Q: The target is the ribonuclease VapC from Gammaproteobacteria: MAETFLVDASFLVPAIRSSHEFHLPCYTFAEDHRDAKWIIPNLAIFEFQATQSRRNRGDNDSREPYRHIYWENAVPYEVGPELTKKAWELDLFNRFDRLKGADLVYACIAKIENVPLVTRDNDFSRYSKEITIINPVTDSDF

The starting minibinder is: QENFADDDPDATPEERAAQRAEAIEASQRVLGRSLRRFVEAIEAGSPDAEELRERFMAILETYLRLIN

Here is the predicted structure of the unmutated complex.
Amino acid sequence: MAETFLVDASFLVPAIRSSHEFHLPCYTFAEDHRDAKWIIPNLAIFEFQATQSRRNRGDNDSREPYRHIYWENAVPYEVGPELTKKAWELDLFNRFDRLKGADLVYACIAKIENVPLVTRDNDFSRYSKEITIINPVTDSDF
Amino acid sequence: QENFADDDPDATPEERAAQRAEAIEASQRVLGRSLRRFVEAIEAGSPDAEELRERFMAILETYLRLIN
């Protein structure tokens, strides 16, 4: 079975920006799985751009974040009303009751699509029985 | 060199130091793994050895920039 991963901005930003202090664990995880299916929510692009705006406005290296990592099968995911409907049907707003803002959205996608969420954010860890969470920074391969 | 620790502008100096230590430790594990994969490819006579050498060298260069 081919691997499929969902990403949030906390993974995507360091994976792309070679000057980010967490670049190596995030980038090498992406490169080790470059032929997997990568689900990139439009929300993650928005968060990526917001981070870029706070640091360096108009930096063109960030305009197409997919270009900086060679992913053979990176697909967008539209965060919209169908996601909200499914989240209500599964009672996910109550099941993920400690997640706020964008984190709630990522967790709902991971649950509904049944895919691992690749993230550096520790706020998801209490829900590890609901969704599969991969944190390349804390992964102990060595 | 530019400060990598500003992902959280509200972080205290102690939190920034902890984040940097975590980043260095995670990067050391990545570096060690890349070296091991390269050495194993040489010993096995794998056709991938040159690619793994190039990857190890790139990871080492990035790591050296991180710790400086």
């Amino acid at each position: 079975m081919a691997e499929t991963f969902l990403v949030d901005a906390s993974f995507l930003v360091p994976a792309i920006r070679s000057s980010h202090e967490f670049h190596l664990p995030c980038y090498t995880f992406a490169e080790d799985h470059r032929d997997a299916k990568w689900i990139i929510p439009n929300l993650a692009i928005f968060e990526f751009q917001a981070t870029q705006s706070r640091r360096n406005r108009g930096d063109n290296d960030s305009r197409e974040p997919y270009r900086h990592i060679y992913w053979e099968n990176a697909v967008p995911y539209e965060v919209g009303p169908e996601l909200t409907k499914k989240a209500w049907e599964l009672d996910l707003f109550n099941r993920f009751d400690r997640l706020k803002g964008a984190d709630l959205v990522y967790a709902c996608i991971a649950k509904i699509e049944n895919v691992p969420l690749v993230t550096r954010d520790n706020d998801f860890s209490r829900y590890s029985k609901e969704i599969t969470i991969i944190n390349p920074v804390t992964d102990s391969d060595f | 060199q530019e400060n990598f620790a500003d992902d959280d502008p509200d972080a205290t100096p102690e939190e920034r130091a902890a984040q940097r230590a975590e980043a260095i430790e995670a990067s050391q594990r990545v570096l060690g793994r890349s070296l091991r994969r390269f050495v194993e490819a040489i010993e096995a006579g794998s056709p991938d050895a040159e690619e793994l050498r190039e990857r190890f060298m790139a990871i080492l260069e990035t790591y050296l920039r991180l710790i400086n």

A: Every structure here, and every verdict on binding, is computed rather than measured.

Q: What does Ala5→Gln/Asp7→Lys/Glu51→Lys/Ile59→Arg do to the binder? Ala5 and Glu51 graze the target, Asp7 pairs with its Arg120, and Ile59 rests on its Leu24 and Thr28.

A: Computed binding drops sharply, and no reliable pose emerges. Reversing a paired charge and putting arginine on a nonpolar patch could both contribute. The starting design remains the incumbent.

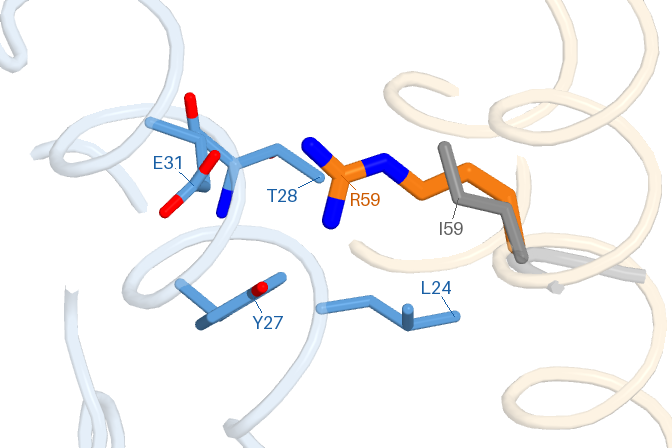
Ile59→Arg overlaid on the earlier pose near target Leu24 and Thr28, with the old side chain gray, the new orange and target residues blue. Each close-up shows one of several predicted models, with close polar atoms joined by dashes; a bond that most other predictions lack is treated as absent in the text.

Q: And Ala26→Arg/Arg29→His/Arg55→Lys? Ala26 sits against target Pro25 and Val137, Arg29 hydrogen-bonds to Val137's backbone, and Arg55 engages target Thr28 and Asp32.

A: This is predicted to destabilize the complex greatly, leaving its arrangement uncertain. Arginine may crowd position 26, while the shorter replacements may not reach their partners.

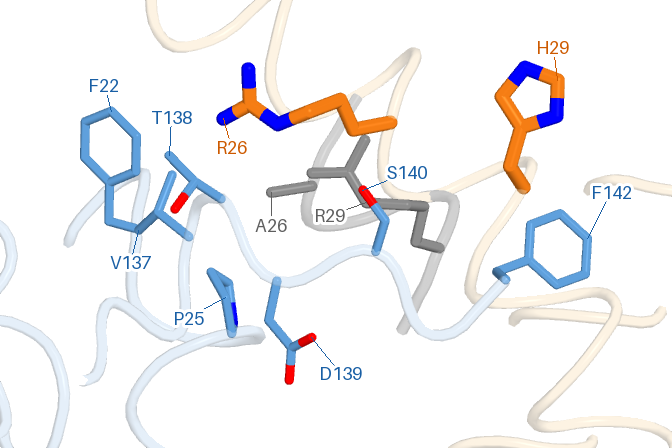
Arg29→His and Ala26→Arg overlaid on the earlier pose near target Pro25 and Val137.

Q: Gln19, in the second helix, only brushes target Glu21 and Phe22. What about Gln19→Ser?

A: The modelled interaction gets stronger, making this the incumbent. Ser19 hydrogen-bonds to Glu21, its short side chain apparently placing the hydroxyl well. Binder Phe4 and Asp6 also gain contacts.

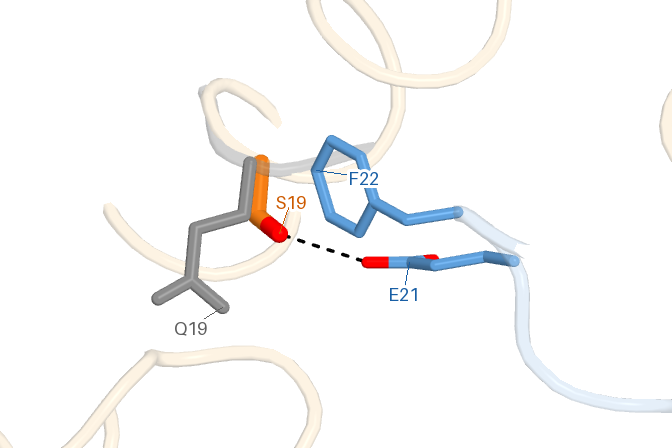
Gln19→Ser beside target Glu21 and Phe22.

Q: How does Glu22→Leu/Ala58→Arg/Tyr63→Phe fare? Glu22 lies on target Phe22 and Val137, Ala58 has no lasting contact, and Tyr63 skims target Leu24.

A: It is predicted to boost binding, and all three mutations carry forward. Leu22 keeps both neighbors and adds target Thr138, while contacts at 58 and 63 are unchanged. Leucine probably suits this greasy patch better than a carboxylate, though its share is not isolated.

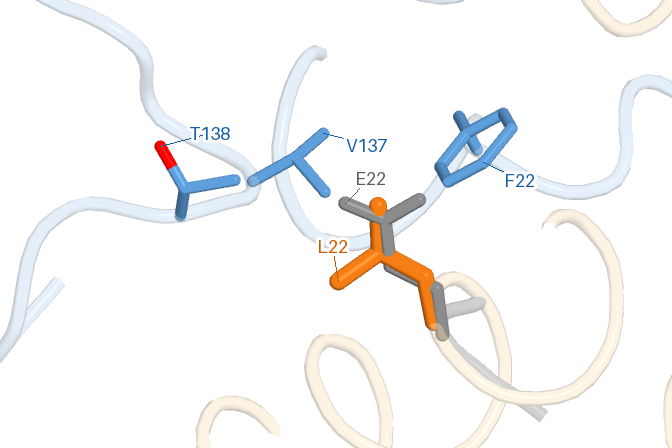
Glu22→Leu against target Phe22, Val137 and Thr138.

Q: Take Asp7→Gln/Ser19→Asp/Ala26→Phe. Asp7 now just grazes the target, Ser19 bonds to its Glu21, and Ala26 meets its Pro25 and Val137.

A: Computed binding goes far down. Gln7 is disengaged, Asp19 brings like charge near Glu21, and Phe26 trades Pro25 for target Thr138 and Phe142. Binder Arg29 loses its backbone bond. Repulsion and crowding are both plausible.

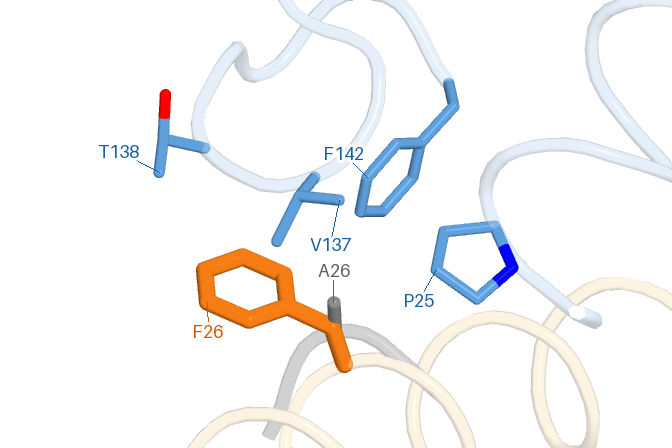
Ala26→Phe among target Pro25, Val137, Thr138 and Phe142.

Q: What of Phe4→Tyr/Ala26→Asn/Ser27→Gly? Phe4 touches target Ser10, Ala26 the same Pro25 and Val137, and Ser27 target Leu24.

A: The modelled interaction gets much weaker. Tyr4 moves to target Phe22, Arg120 and Val137, and Asn26 bonds to Val137's backbone as Arg29 lets go. Gly27 nearly loses Leu24 and may loosen the helix.

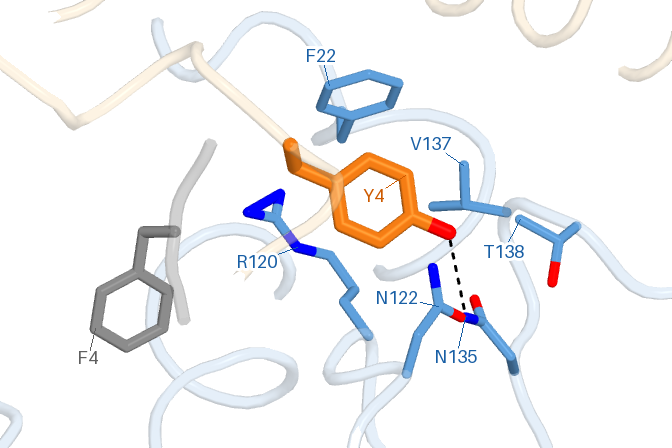
Phe4→Tyr near target Phe22, Arg120 and Val137, with the old binder overlaid on the new pose.

Q: Consider Ser19→Arg/Phe56→Lys/Thr62→Glu/Leu66→Lys. Ser19 and Leu66 contact target Glu21, Thr62 leans on target Leu24, and Phe56 makes no stable target contact.

A: This is expected to hurt badly. The pose shifts, with Arg19 pairing with Glu21, Glu62 still on Leu24, and Lys66 bonding to target Ser18's backbone. Charges replacing nonpolar side chains may disturb both the interface and the binder's own packing.

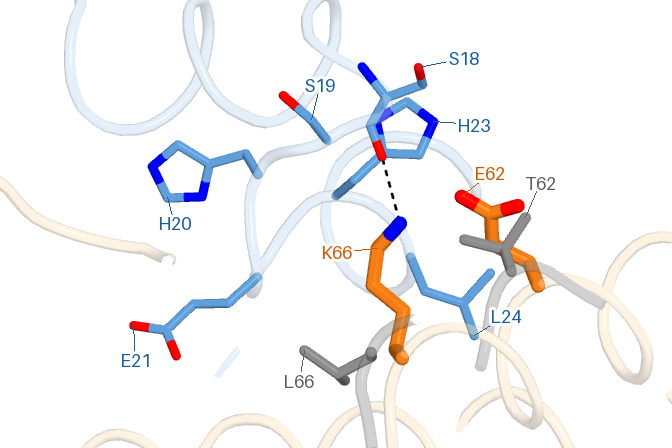
Leu66→Lys and Thr62→Glu near target Ser18, Glu21 and Leu24.

Q: And Leu66→Thr alone, where the third helix rests on target Glu21?

A: Computed binding goes down. Threonine hardly reaches Glu21, suggesting that leucine's longer hydrocarbon chain supplies useful packing.

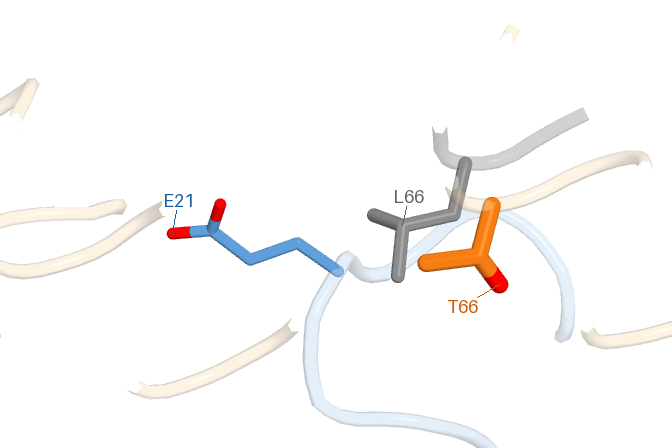
Leu66→Thr beside target Glu21.

Q: Ala23 nestles against target Glu21 and Phe22. What does Ala23→Arg do?

A: It is predicted to diminish binding severely, with no dependable pose. Despite the nearby negative charge, there is probably too little room for arginine.

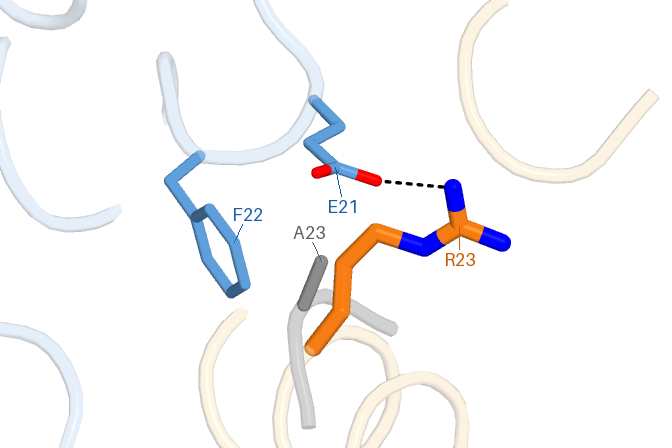
Ala23→Arg near target Glu21 and Phe22.

Q: How about Asp6→Ala/Ala23→Ile/Leu66→Phe? Asp6 bonds to target His20 and Arg120, touches Phe22 and lies near the like-charged Glu21, which Ala23 and Leu66 also contact.

A: The modelled interaction weakens drastically, and the binder cannot be placed with confidence. Crowding at 23 would fit the arginine result, but either other mutation could contribute.

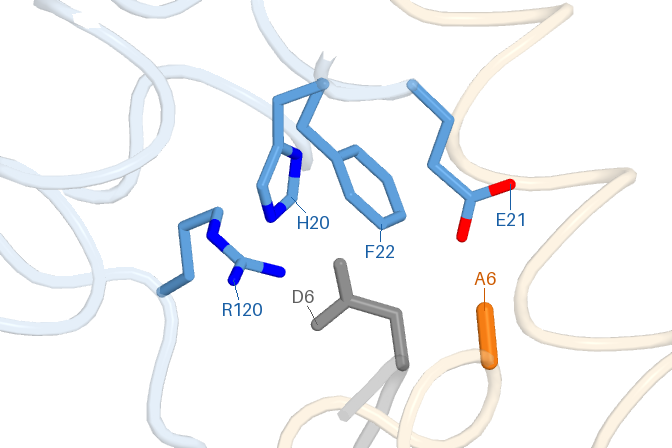
Asp6→Ala overlaid on the earlier pose near target His20, Glu21, Phe22 and Arg120.

Q: Asn3, in the first helix, has no persistent partner. What happens with Asn3→Ser?

A: Computed binding is about the same, so the incumbent stays. Ser3 merely brushes target Asp121, probably too lightly to matter.

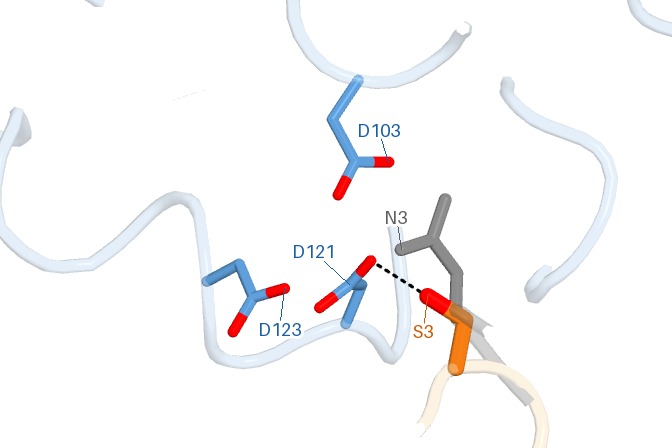
Asn3→Ser near target Asp121.

Q: Val30 covers target Leu24, Pro25 and Thr28. What about Val30→Asn?

A: A large drop in binding is predicted, without a trustworthy pose. A polar amide likely fits poorly on this mostly nonpolar surface.

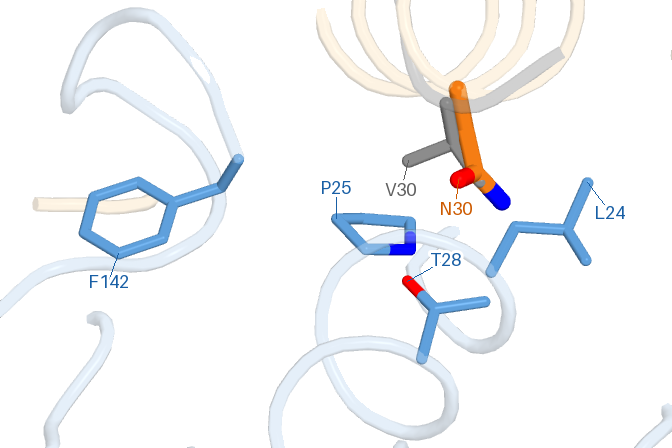
Val30→Asn overlaid on the earlier pose near target Leu24, Pro25 and Thr28.

Q: And Val30→Met, on that same patch?

A: It is predicted to destabilize the complex heavily. Met30 keeps Pro25 and Thr28 but loses Leu24. Hydrophobicity alone seems insufficient, so valine's compact shape probably matters too.

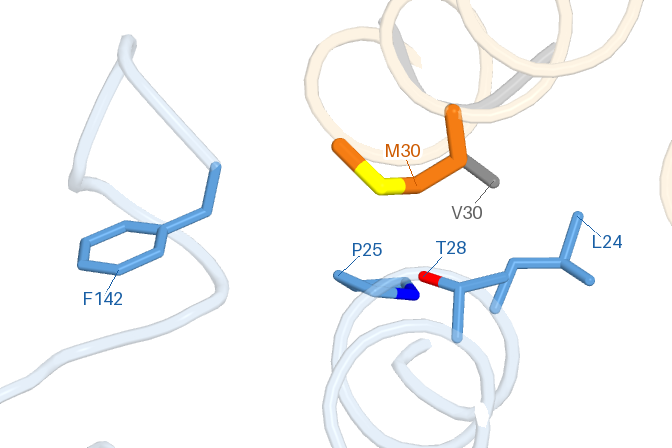
Val30→Met beside target Leu24, Pro25 and Thr28.

Q: Next is Glu2→Asp/Asp6→Tyr/Glu40→Arg/Thr62→Ser. Glu2 and Glu40 lack steady partners, Asp6 lies among target His20, Glu21, Phe22 and Arg120, and Thr62 touches target Leu24.

A: This is expected to help, and becomes the incumbent. Tyr6 lies on His20 and Glu21 and bonds to the backbone of target Ser19. Ser62 keeps Leu24, Asp2 and Arg40 stay unengaged, and binder Asn3 gains Phe22. Ring packing and reduced repulsion may outweigh the lost Arg120 salt bridge, though the mutations come together.

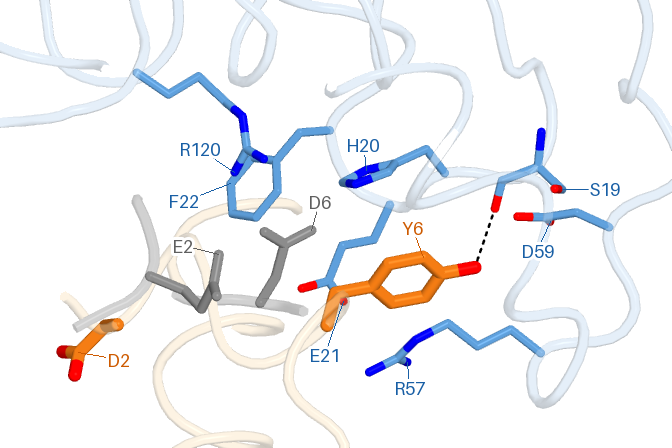
Asp6→Tyr and Glu2→Asp near target Ser19, His20, Glu21 and Arg120.

Q: What about Tyr6→Leu/Asp7→Glu/Arg33→Ile? Tyr6 holds the target's Ser19 to Glu21 loop, Asp7 bonds to its His20 and Arg120, and Arg33 skims its C-terminal tail.

A: Computed binding falls steeply. Leu6 and Ile33 make no lasting contact, Glu7 keeps only Arg120, and binder Asn3 loses target Phe22. Releasing the loop is a likely cause.

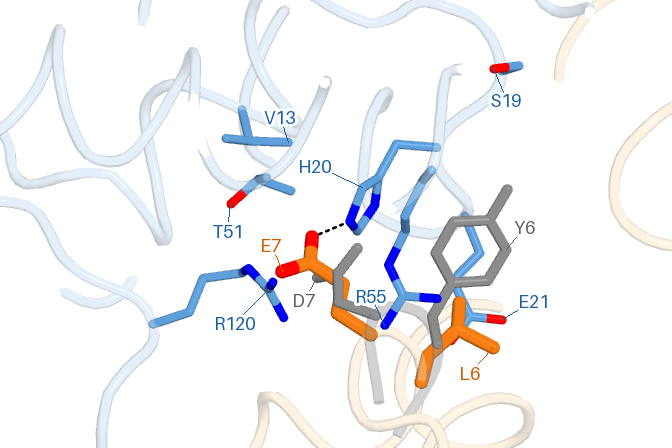
Tyr6→Leu and Asp7→Glu near target Ser19, His20, Glu21 and Arg120.

Q: And Asp7→Glu/Leu22→Ala/Arg29→Leu? Asp7 engages target His20 and Arg120, Leu22 covers target Phe22 and Val137, and Arg29 bonds to Val137's backbone.

A: The modelled interaction gets weaker. Glu7 preserves aspartate's contacts, but Ala22 keeps only Phe22 and Leu29 disengages. That points to the lost hold on Val137.

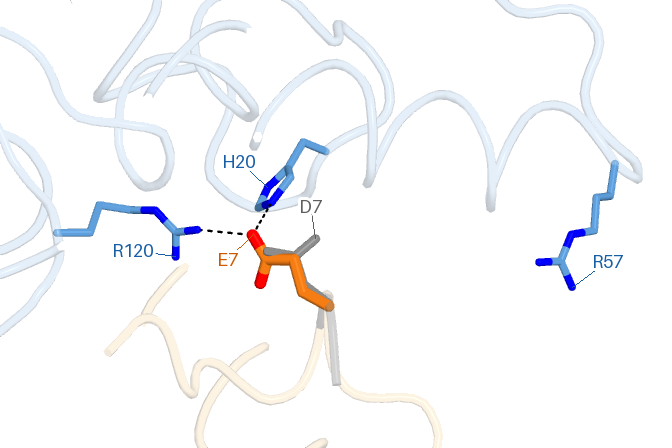
Asp7→Glu beside target His20 and Arg120.

Q: Binder Arg55 forms salt bridges with target Glu31 and Asp32. What does Arg55→Tyr do?

A: Predicted binding is essentially unchanged, and Arg55 stays. Tyrosine rests on Glu31 and hydrogen-bonds to Asp32, which may compensate for the lost charge pairs.

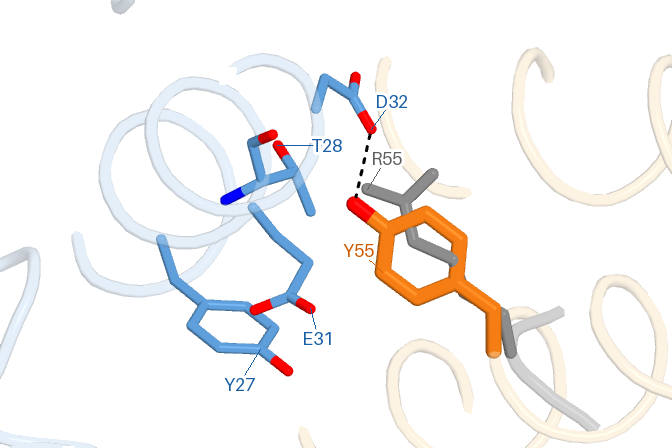
Arg55→Tyr beside target Glu31 and Asp32.

Q: Which design is best overall?

A: The mutant combining Glu2→Asp/Asp6→Tyr/Gln19→Ser/Glu22→Leu/Glu40→Arg/Ala58→Arg/Thr62→Ser/Tyr63→Phe is predicted to bind far better than the start, with a confidently modelled interface: QDNFAYDDPDATPEERAASRALAIEASQRVLGRSLRRFVRAIEAGSPDAEELRERFMRILESFLRLIN

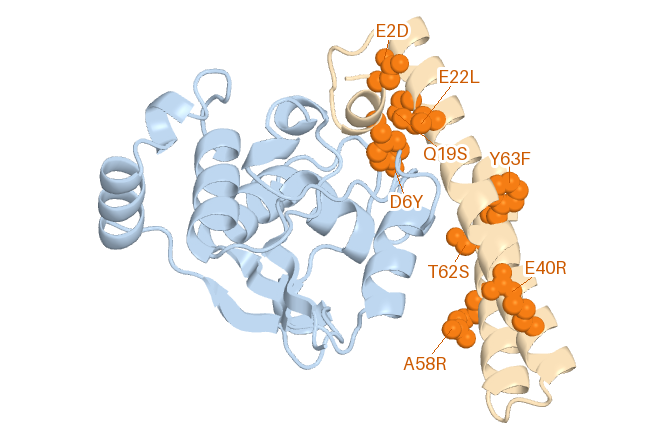
The final complex, with the target pale blue, the binder pale orange and side chains that differ from the start as orange spheres.

Q: What does this target want from a binder?

A: The predictions favor a close, largely nonpolar fit along the second helix: Leu22 on target Phe22 and Val137, small residues at 23 and 26, and compact Val30 on target Pro25 and Thr28. The third helix adds Ile59 on target Leu24 and Thr28, and Leu66 on target Glu21.

Around that core, they favor Tyr6 and Ser19 at the target's Ser19 to Glu21 loop, an acid at 7 for its His20 and Arg120, Arg29 for its Val137 backbone, and arginine or tyrosine at 55 for its Glu31 and Asp32.

Single mutations argue against arginine at 23, a polar or longer residue at 30, and threonine at 66. Less certainly, since the evidence comes from combined mutations, the predictions disfavor bulk at 26, charge at 59 and acids close to target Glu21.